The target is a glutaredoxin domain-containing protein from Glutamicibacter.

Target sequence: MNVTVFTTTSCQKCRITKRKLDDAKIPYATIDASTKENEPLAAAIRARAEELNTPAEMPYVTVYDEHNVLIADWFSFRPDLINEHILEAN

Starting minibinder sequence: GEEDEDEDELLVGFMEWLYKVPGEVPVEVISAGNRILFRIGGVTYTFSEFVKAAREGKLSPKAQEIYRRFMRWFRRKKAS

Predicted structure:
Amino acid sequence: MNVTVFTTTSCQKCRITKRKLDDAKIPYATIDASTKENEPLAAAIRARAEELNTPAEMPYVTVYDEHNVLIADWFSFRPDLINEHILEAN
Amino acid sequence: GEEDEDEDELLVGFMEWLYKVPGEVPVEVISAGNRILFRIGGVTYTFSEFVKAAREGKLSPKAQEIYRRFMRWFRRKKAS
């Protein structure tokens, strides 16, 4: 299981998402989508929010299995989805 | 545990509590971009404002009861 948290500057929801994962001792990668170097990534994330018909409110979280298949992805602070797809999926 | 929980720990806990008791607690969670606000009894708070007012005893009686119920749950969850 590979968890990635995409963040932006001044992001309370990003901070508490990481805090919940830290407290549960879940390893995750953090990618700062606010840098100039990552602008193509930020654009792809906004396009994904449009695909999902949801506001692009950060963080964006992805969960991949060991075969690099996307299990789930979502926007914002979602303790319910963290529980369902990360904590209870073991 | 410490007597003073950090604000992020409390905020994560408060959100978890509200997800477990949907419809039982009159708190509206407002998503404002990358921030979260709470409307309680017609008053909108940041979490910092809610906690500060609660600690100073300045919330309405209903909002003060919400804080008391949350803190009881949160401290029970932390106890071992």

All structures and binding outcomes described here are computed, not measured.

## Mutant 1

Predicted effect on affinity of binder swaps Asp6→Pro + Leu11→Ile: detrimental. In the binder's first helix, Pro6 loses the salt bridge to target Arg19, and Ile11 keeps target Ile16 but releases Gln12. Either loss could outweigh new contacts elsewhere with target Arg15 and Phe77. The starting design remains the incumbent, the best so far.

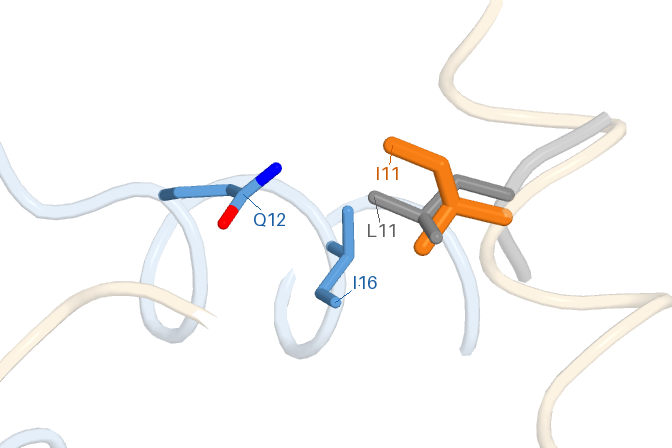
Leu11→Ile near target Gln12 and Ile16, with the old side chain gray, the new one orange and target residues blue. Only one of the repeated predictions is pictured each time, with dashes for its possible hydrogen bonds; a bond that most other predictions lack is treated as absent in the text.

## Mutant 2

Arg35→Asn renders the binder stickier toward the target in the prediction, and this mutant becomes the incumbent. Arg35, on the binder's second strand, only grazes target Gln12 and Lys13. Asn35 rests against Gln12 and hydrogen-bonds to its backbone. A short, neutral amide probably suits this spot better than a long cation beside a lysine.

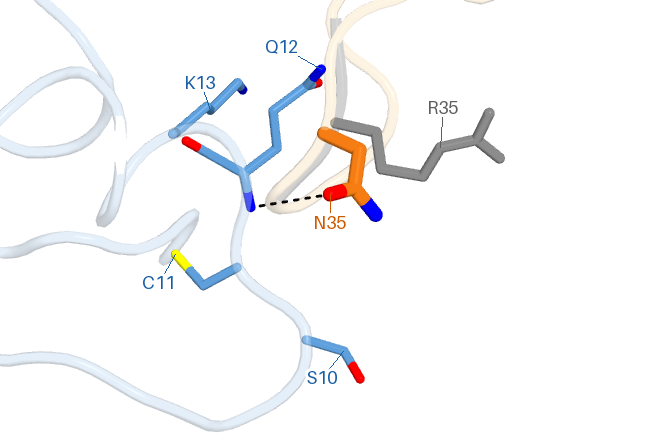
Arg35→Asn near target Ser10, Cys11, Gln12 and Lys13.

## Mutant 3

Glu9→Tyr, placed in the incumbent, leaves predicted binding about where it was and is not kept. This first-helix position gives up its salt bridge to target Arg19, but the ring still lies against the arginine, which may compensate.

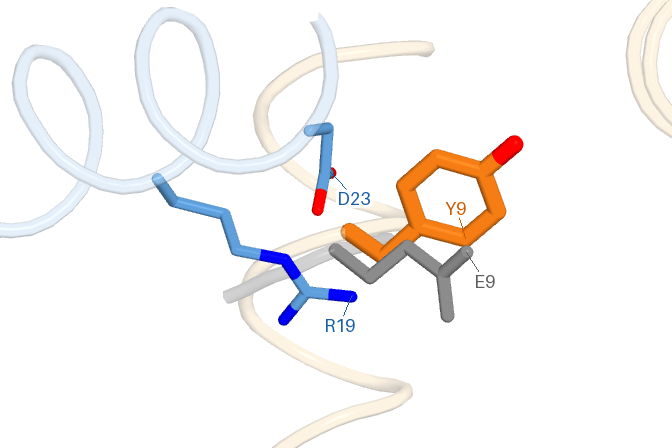
Glu9→Tyr near target Arg19 and Asp23.

## Mutant 4

Modelled engagement of the target by the Glu16→Asp variant persists essentially unchanged. The shorter acid still forms a salt bridge from the first helix to target Lys20, so either length appears to serve. The incumbent stays.

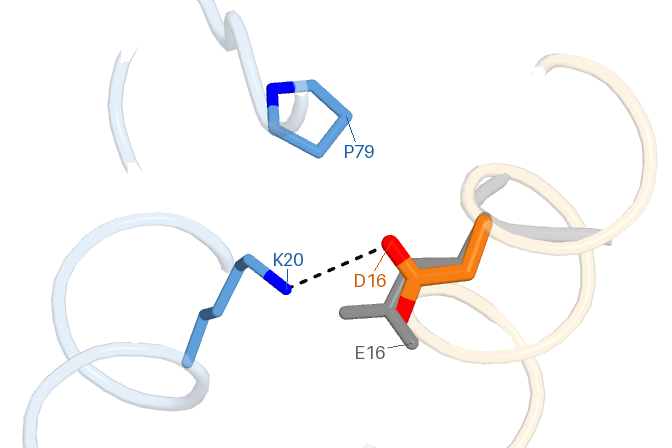
Glu16→Asp near target Lys20 and Pro79.

## Mutant 5

Computed outcome of Glu9→Gln: the complex is about as stable as before, and the swap is not kept. Neutral Gln9 loses the salt bridge and only brushes target Arg19. The charge here seems dispensable, perhaps because binder Asp6 also pairs with that arginine.

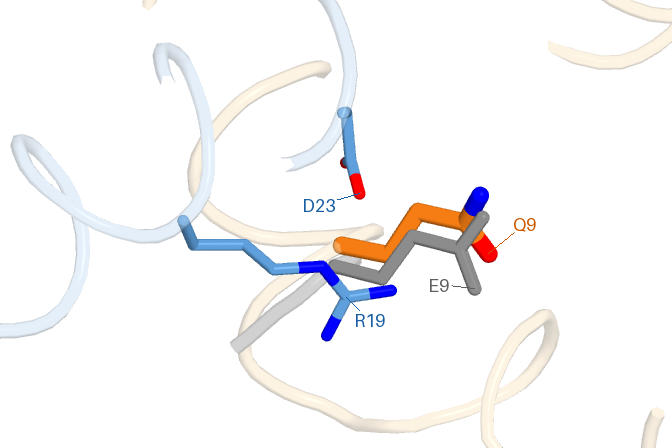
Glu9→Gln near target Arg19 and Asp23.

## Mutant 6

Expected effect on affinity of Tyr19→Phe + Asn35→Gln: strongly detrimental, so the incumbent stays. Binder Phe19, in the first helix, retains tyrosine's contacts with target Pro79 and Asp80. The longer Gln35 leaves target Gln12 and bonds to the backbone of Ser10 instead. That shift is a plausible cause, though the missing hydroxyl at 19 may also matter.

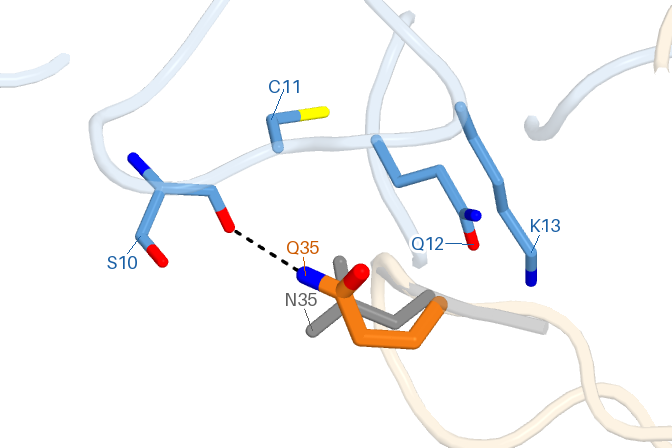
Asn35→Gln near target Ser10, Cys11, Gln12 and Lys13.

## Mutant 7

Asn34→Trp makes the binder less sticky in the model and is dropped. Asn34, in a binder loop, touches target Cys11, pairs backbone to backbone with Gln12 and Lys13, and hydrogen-bonds to the Met58 backbone. Tryptophan adds contact with target Thr8 but loses the Lys13 and Met58 bonds, while binder Asn35 no longer rests against Gln12. Bulk appears a poor substitute for these polar links.

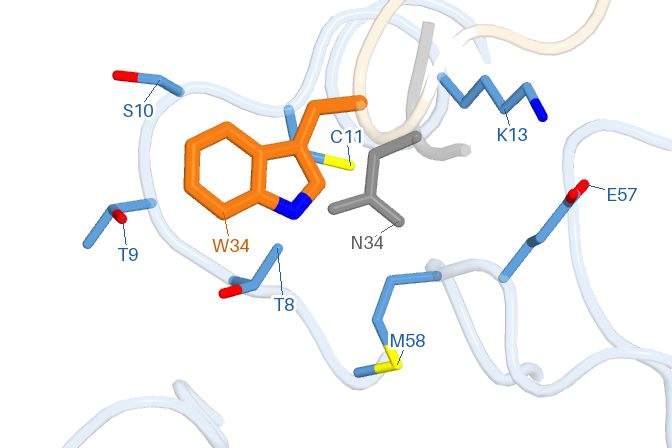
Asn34→Trp near target Thr8, Cys11, Lys13 and Met58.

## Mutant 8

Tyr19→Leu + Ile66→Val shifts predicted binding favorably, and both swaps enter the incumbent. Binder Leu19 meets target Pro79 and Asp80 just as tyrosine does, and position 66, in the third helix, has no lasting target contact with either side chain. Leucine may fit the proline ring better, but the contacts neither explain the gain nor assign it to one swap.

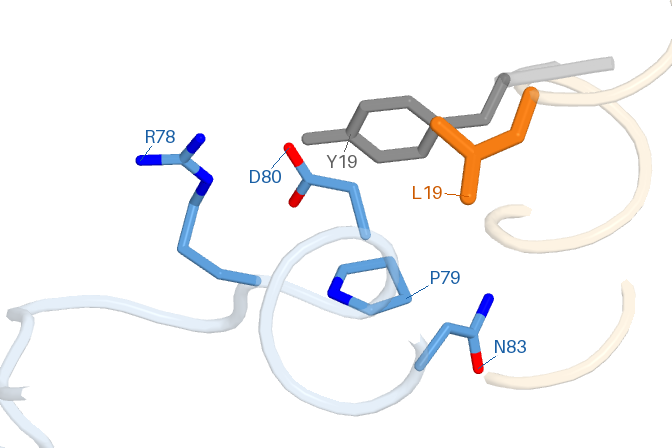
Tyr19→Leu near target Arg78, Pro79, Asp80 and Asn83.

## Mutant 9

Computed engagement by the Glu9→Tyr + Glu16→Asp variant intensifies, making it the incumbent. Binder Tyr9 trades the salt bridge for contact with both target Arg19 and Asp23, while binder Asp16 stays paired with target Lys20. Arg19 also loses its bridge to binder Asp6 and gains a backbone hydrogen bond with binder Glu5. Each swap alone is neutral in the earlier incumbent, so the benefit may depend on their pairing or on the swaps adopted since.

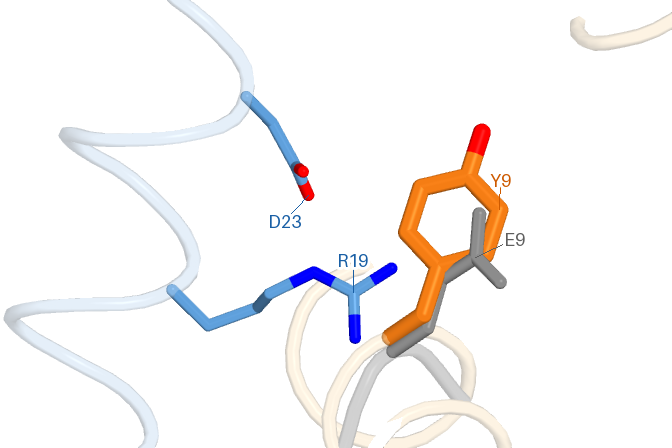
Glu9→Tyr near target Arg19 and Asp23.

## Mutant 10

Predicted outcome of Glu5→Leu + Asp8→Gln: the complex is greatly destabilized, and both are discarded. Binder Leu5 preserves the backbone bond to target Arg19. Gln8, however, forfeits aspartate's salt bridge to target Arg15 and its close fit against Arg15 and Ile16. Removing two first-helix acids near these arginines probably costs electrostatic attraction.

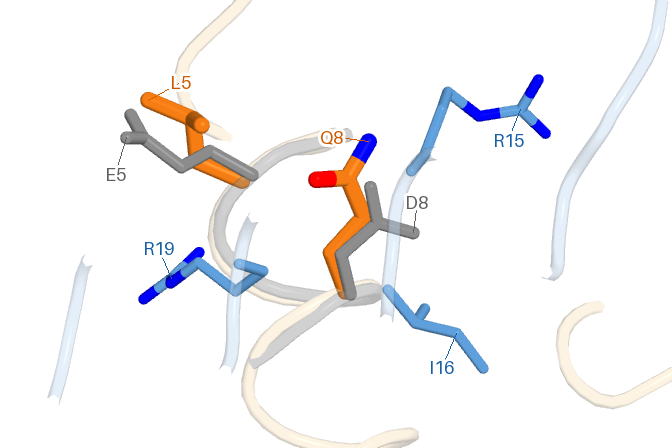
Asp8→Gln and Glu5→Leu near target Arg15, Ile16 and Arg19.

## Mutant 11

Effect on affinity of Gly33→Asn + Ile36→Leu: essentially none expected, and the incumbent stays. Binder loop residue 33 keeps its backbone bond to target Lys13. On the second strand, Leu36 keeps the backbone bond to target Gln12 and the contact with Lys13, losing only Phe77. Backbone bonds can survive side-chain changes, which may explain the tolerance.

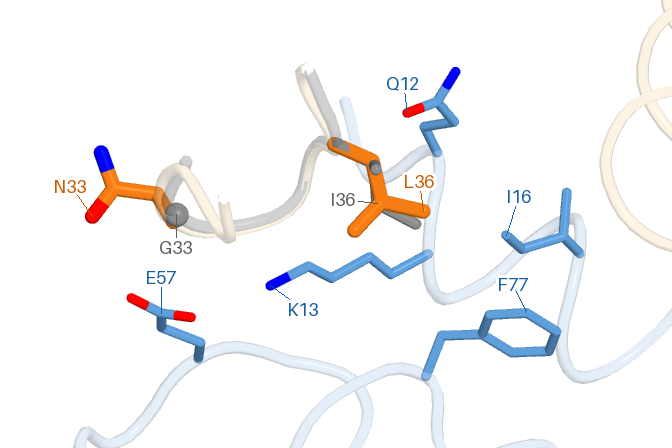
Ile36→Leu and Gly33→Asn near target Gln12, Lys13, Glu57 and Phe77.

## Mutant 12

Tyr9→Glu + Leu19→Tyr leaves the binder far less sticky in the prediction, and neither reversion is kept. Binder Glu9 and Asp6 regain their salt bridges to target Arg19, but position 9 releases target Asp23 and binder Glu5 loses its backbone bond. Tyr19 has the same partners as leucine. Restoring the bridges evidently does not make up for removing Tyr9 and Leu19 together.

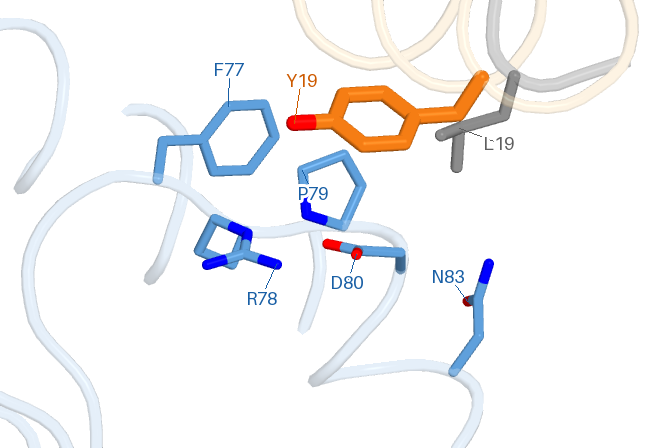
Leu19→Tyr near target Phe77, Pro79, Asp80 and Asn83.

## Mutant 13

Pro22→Lys, placed in the incumbent, leaves modelled binding roughly as it was and is not adopted. Neither side chain at this binder loop position holds a contact with the target, consistent with the neutral result.

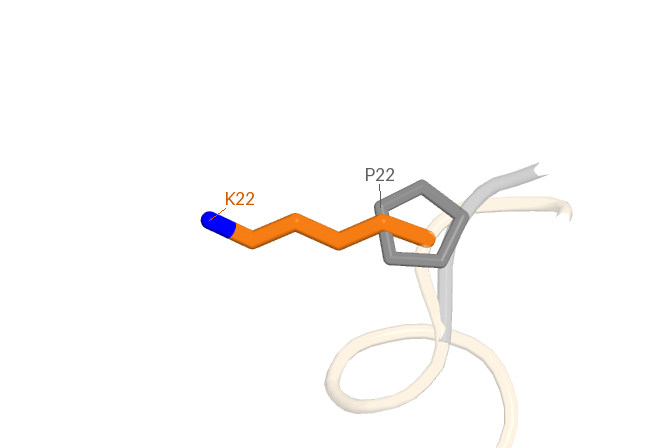
Pro22→Lys, with no target residue close enough to be drawn.

## Mutant 14

Predicted engagement by the Tyr9→Val + Met15→Leu variant wanes sharply, so the incumbent stays. Small Val9 hardly reaches target Arg19 and misses Asp23, while Leu15, also in the first helix, still meets target Phe77. Binder Glu5, Leu19 and Ile36 lose links to target Arg19, Asp80 and Phe77, respectively. Such scattered losses suggest that the helix sits less well, through either swap or both.

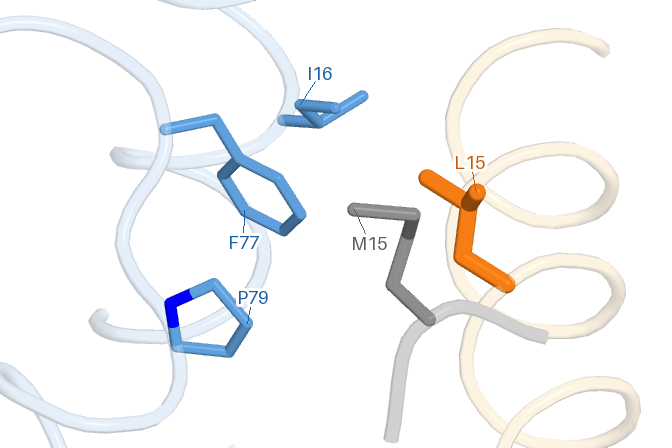
Met15→Leu near target Ile16, Phe77 and Pro79.

## Mutant 15

Computed outcome of Val12→Thr + Leu19→Arg: a much less stable complex, and both are rejected. Binder Val12 lies against target Ile16, Arg19 and Lys20; the more polar threonine loses Ile16. The binder's new Arg19 keeps target Pro79 but not Asp80, despite their opposite charges. Binder Glu5, Asp8 and Tyr9 also shed contacts, although Asn34 gains one with target Met58. This helix face probably needs its nonpolar side chains.

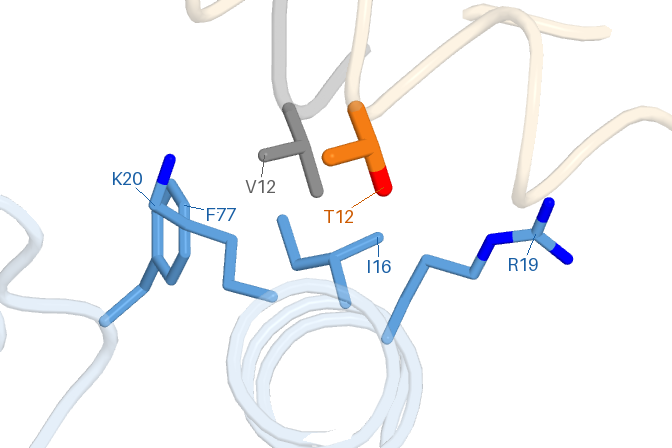
Val12→Thr near target Ile16, Arg19, Lys20 and Phe77.

## Mutant 16

Predicted effect on affinity of Ser31→Leu + Gly33→Pro: strongly detrimental, and the incumbent stays. On the binder's first strand, leucine cannot make serine's hydrogen bonds to target Lys13 and Glu57. Pro33 leans on Glu57 as the backbone bond to Lys13 passes to binder Ala32. Binder Asn34 loses target Cys11 and its backbone pairing with Gln12 and Lys13. Rigid proline may distort the loop, though the lost hydroxyl could matter as much.

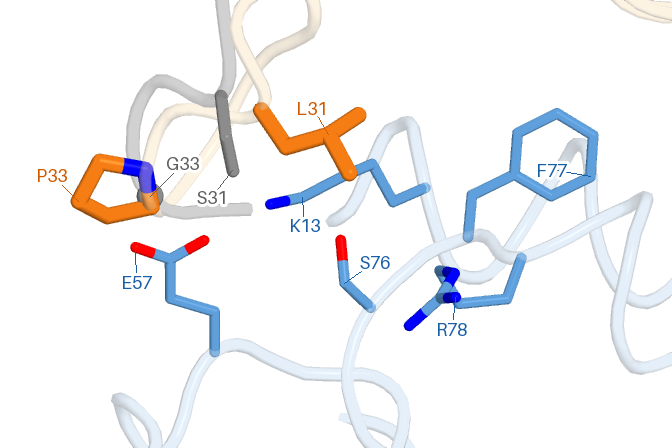
Ser31→Leu and Gly33→Pro near target Lys13, Glu57, Ser76 and Phe77.

## Mutant 17

Leu11→Phe + Met15→Tyr renders the binder much less sticky in the model and is not kept. Binder Phe11 holds target Ile16 but exchanges Gln12 for Phe77, and binder Tyr15 adds target Pro79 to its Phe77 contact. Meanwhile, binder Asn35 loses its bond to the target Gln12 backbone. Two rings may crowd the surface around Phe77 and displace the neighboring strand.

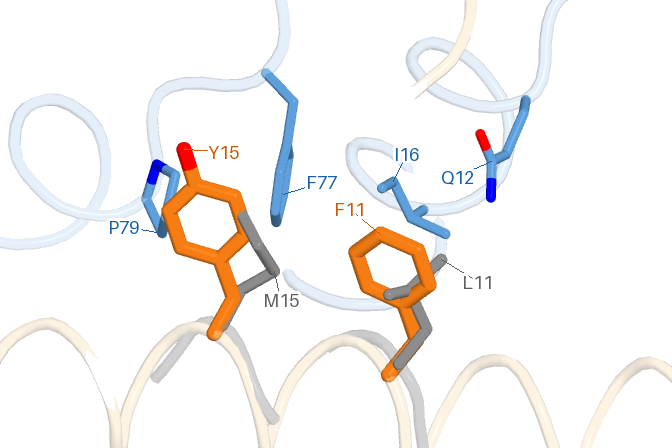
Leu11→Phe and Met15→Tyr near target Gln12, Ile16, Phe77 and Pro79.

## Mutant 18

Leu19→Phe + Ile36→Val shifts predicted binding unfavorably, so the incumbent stays. Binder Phe19 maintains contact with target Pro79 and Asp80. The shorter Val36 keeps its backbone bond to target Gln12 but reaches neither Lys13 nor Phe77. Since Leu36 loses Phe77 in a neutral mutant, the likelier costs are the Lys13 contact or the ring at 19.

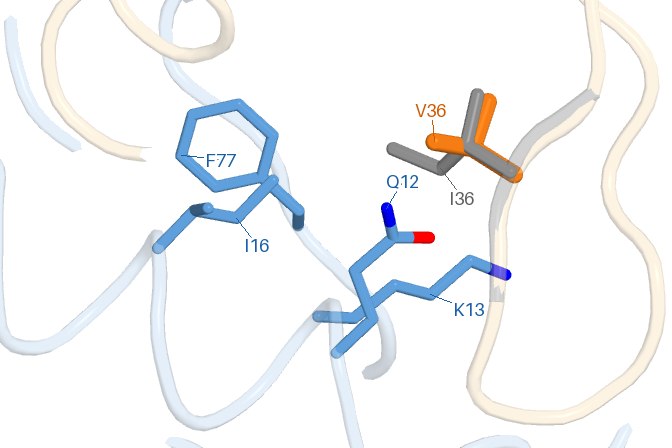
Ile36→Val near target Gln12, Lys13, Ile16 and Phe77.

## What the predictions favor

The best design is mutant 9, which carries Glu9→Tyr + Glu16→Asp + Tyr19→Leu + Arg35→Asn + Ile66→Val. It is predicted to bind far better than the starting design, with a confidently modelled interface.

Final sequence: GEEDEDEDYLLVGFMDWLLKVPGEVPVEVISAGNNILFRIGGVTYTFSEFVKAAREGKLSPKAQEVYRRFMRWFRRKKAS

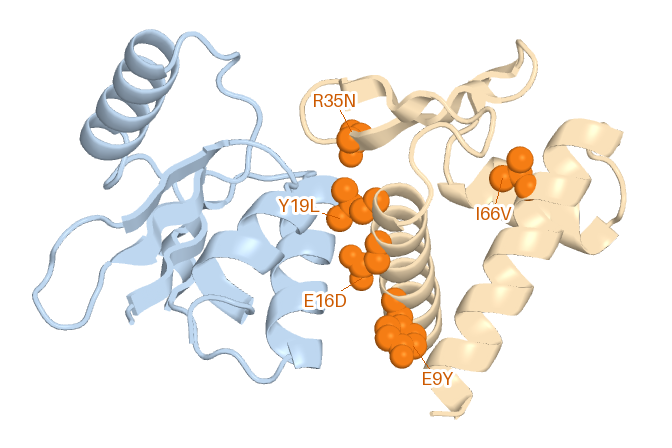
The final complex, with the target pale blue, the binder pale orange and side chains that differ from the start as orange spheres.

On the binder's first helix, the predictions favor nonpolar, nonaromatic side chains flanked by acids. Leu11 and Val12 cover target Ile16, Met15 meets target Phe77, and Leu19 lies against target Pro79 and Asp80. Binder Asp8 pairs with target Arg15, and an acid at 16 with target Lys20. Position 9 needs no charge: the best design has a tyrosine spanning target Arg19 and Asp23.

In the binder's strand and loop segment, they favor compact hydrogen-bonding residues. Ser31 engages target Lys13 and Glu57, while Asn34 and Asn35 bond to the target backbone around Gln12. Isoleucine or leucine at 36 reaches target Lys13. Asn35 is the only swap predicted to help when made alone.

The predictions disfavor tryptophan at binder position 34. Other warnings come from paired swaps and are less certain individually: removing the acids at 5 and 8, rings at 11 and 15, polar replacements for Val12 and Leu19, valine at 9 or 36, glutamine at 35, and leucine at 31 with proline at 33.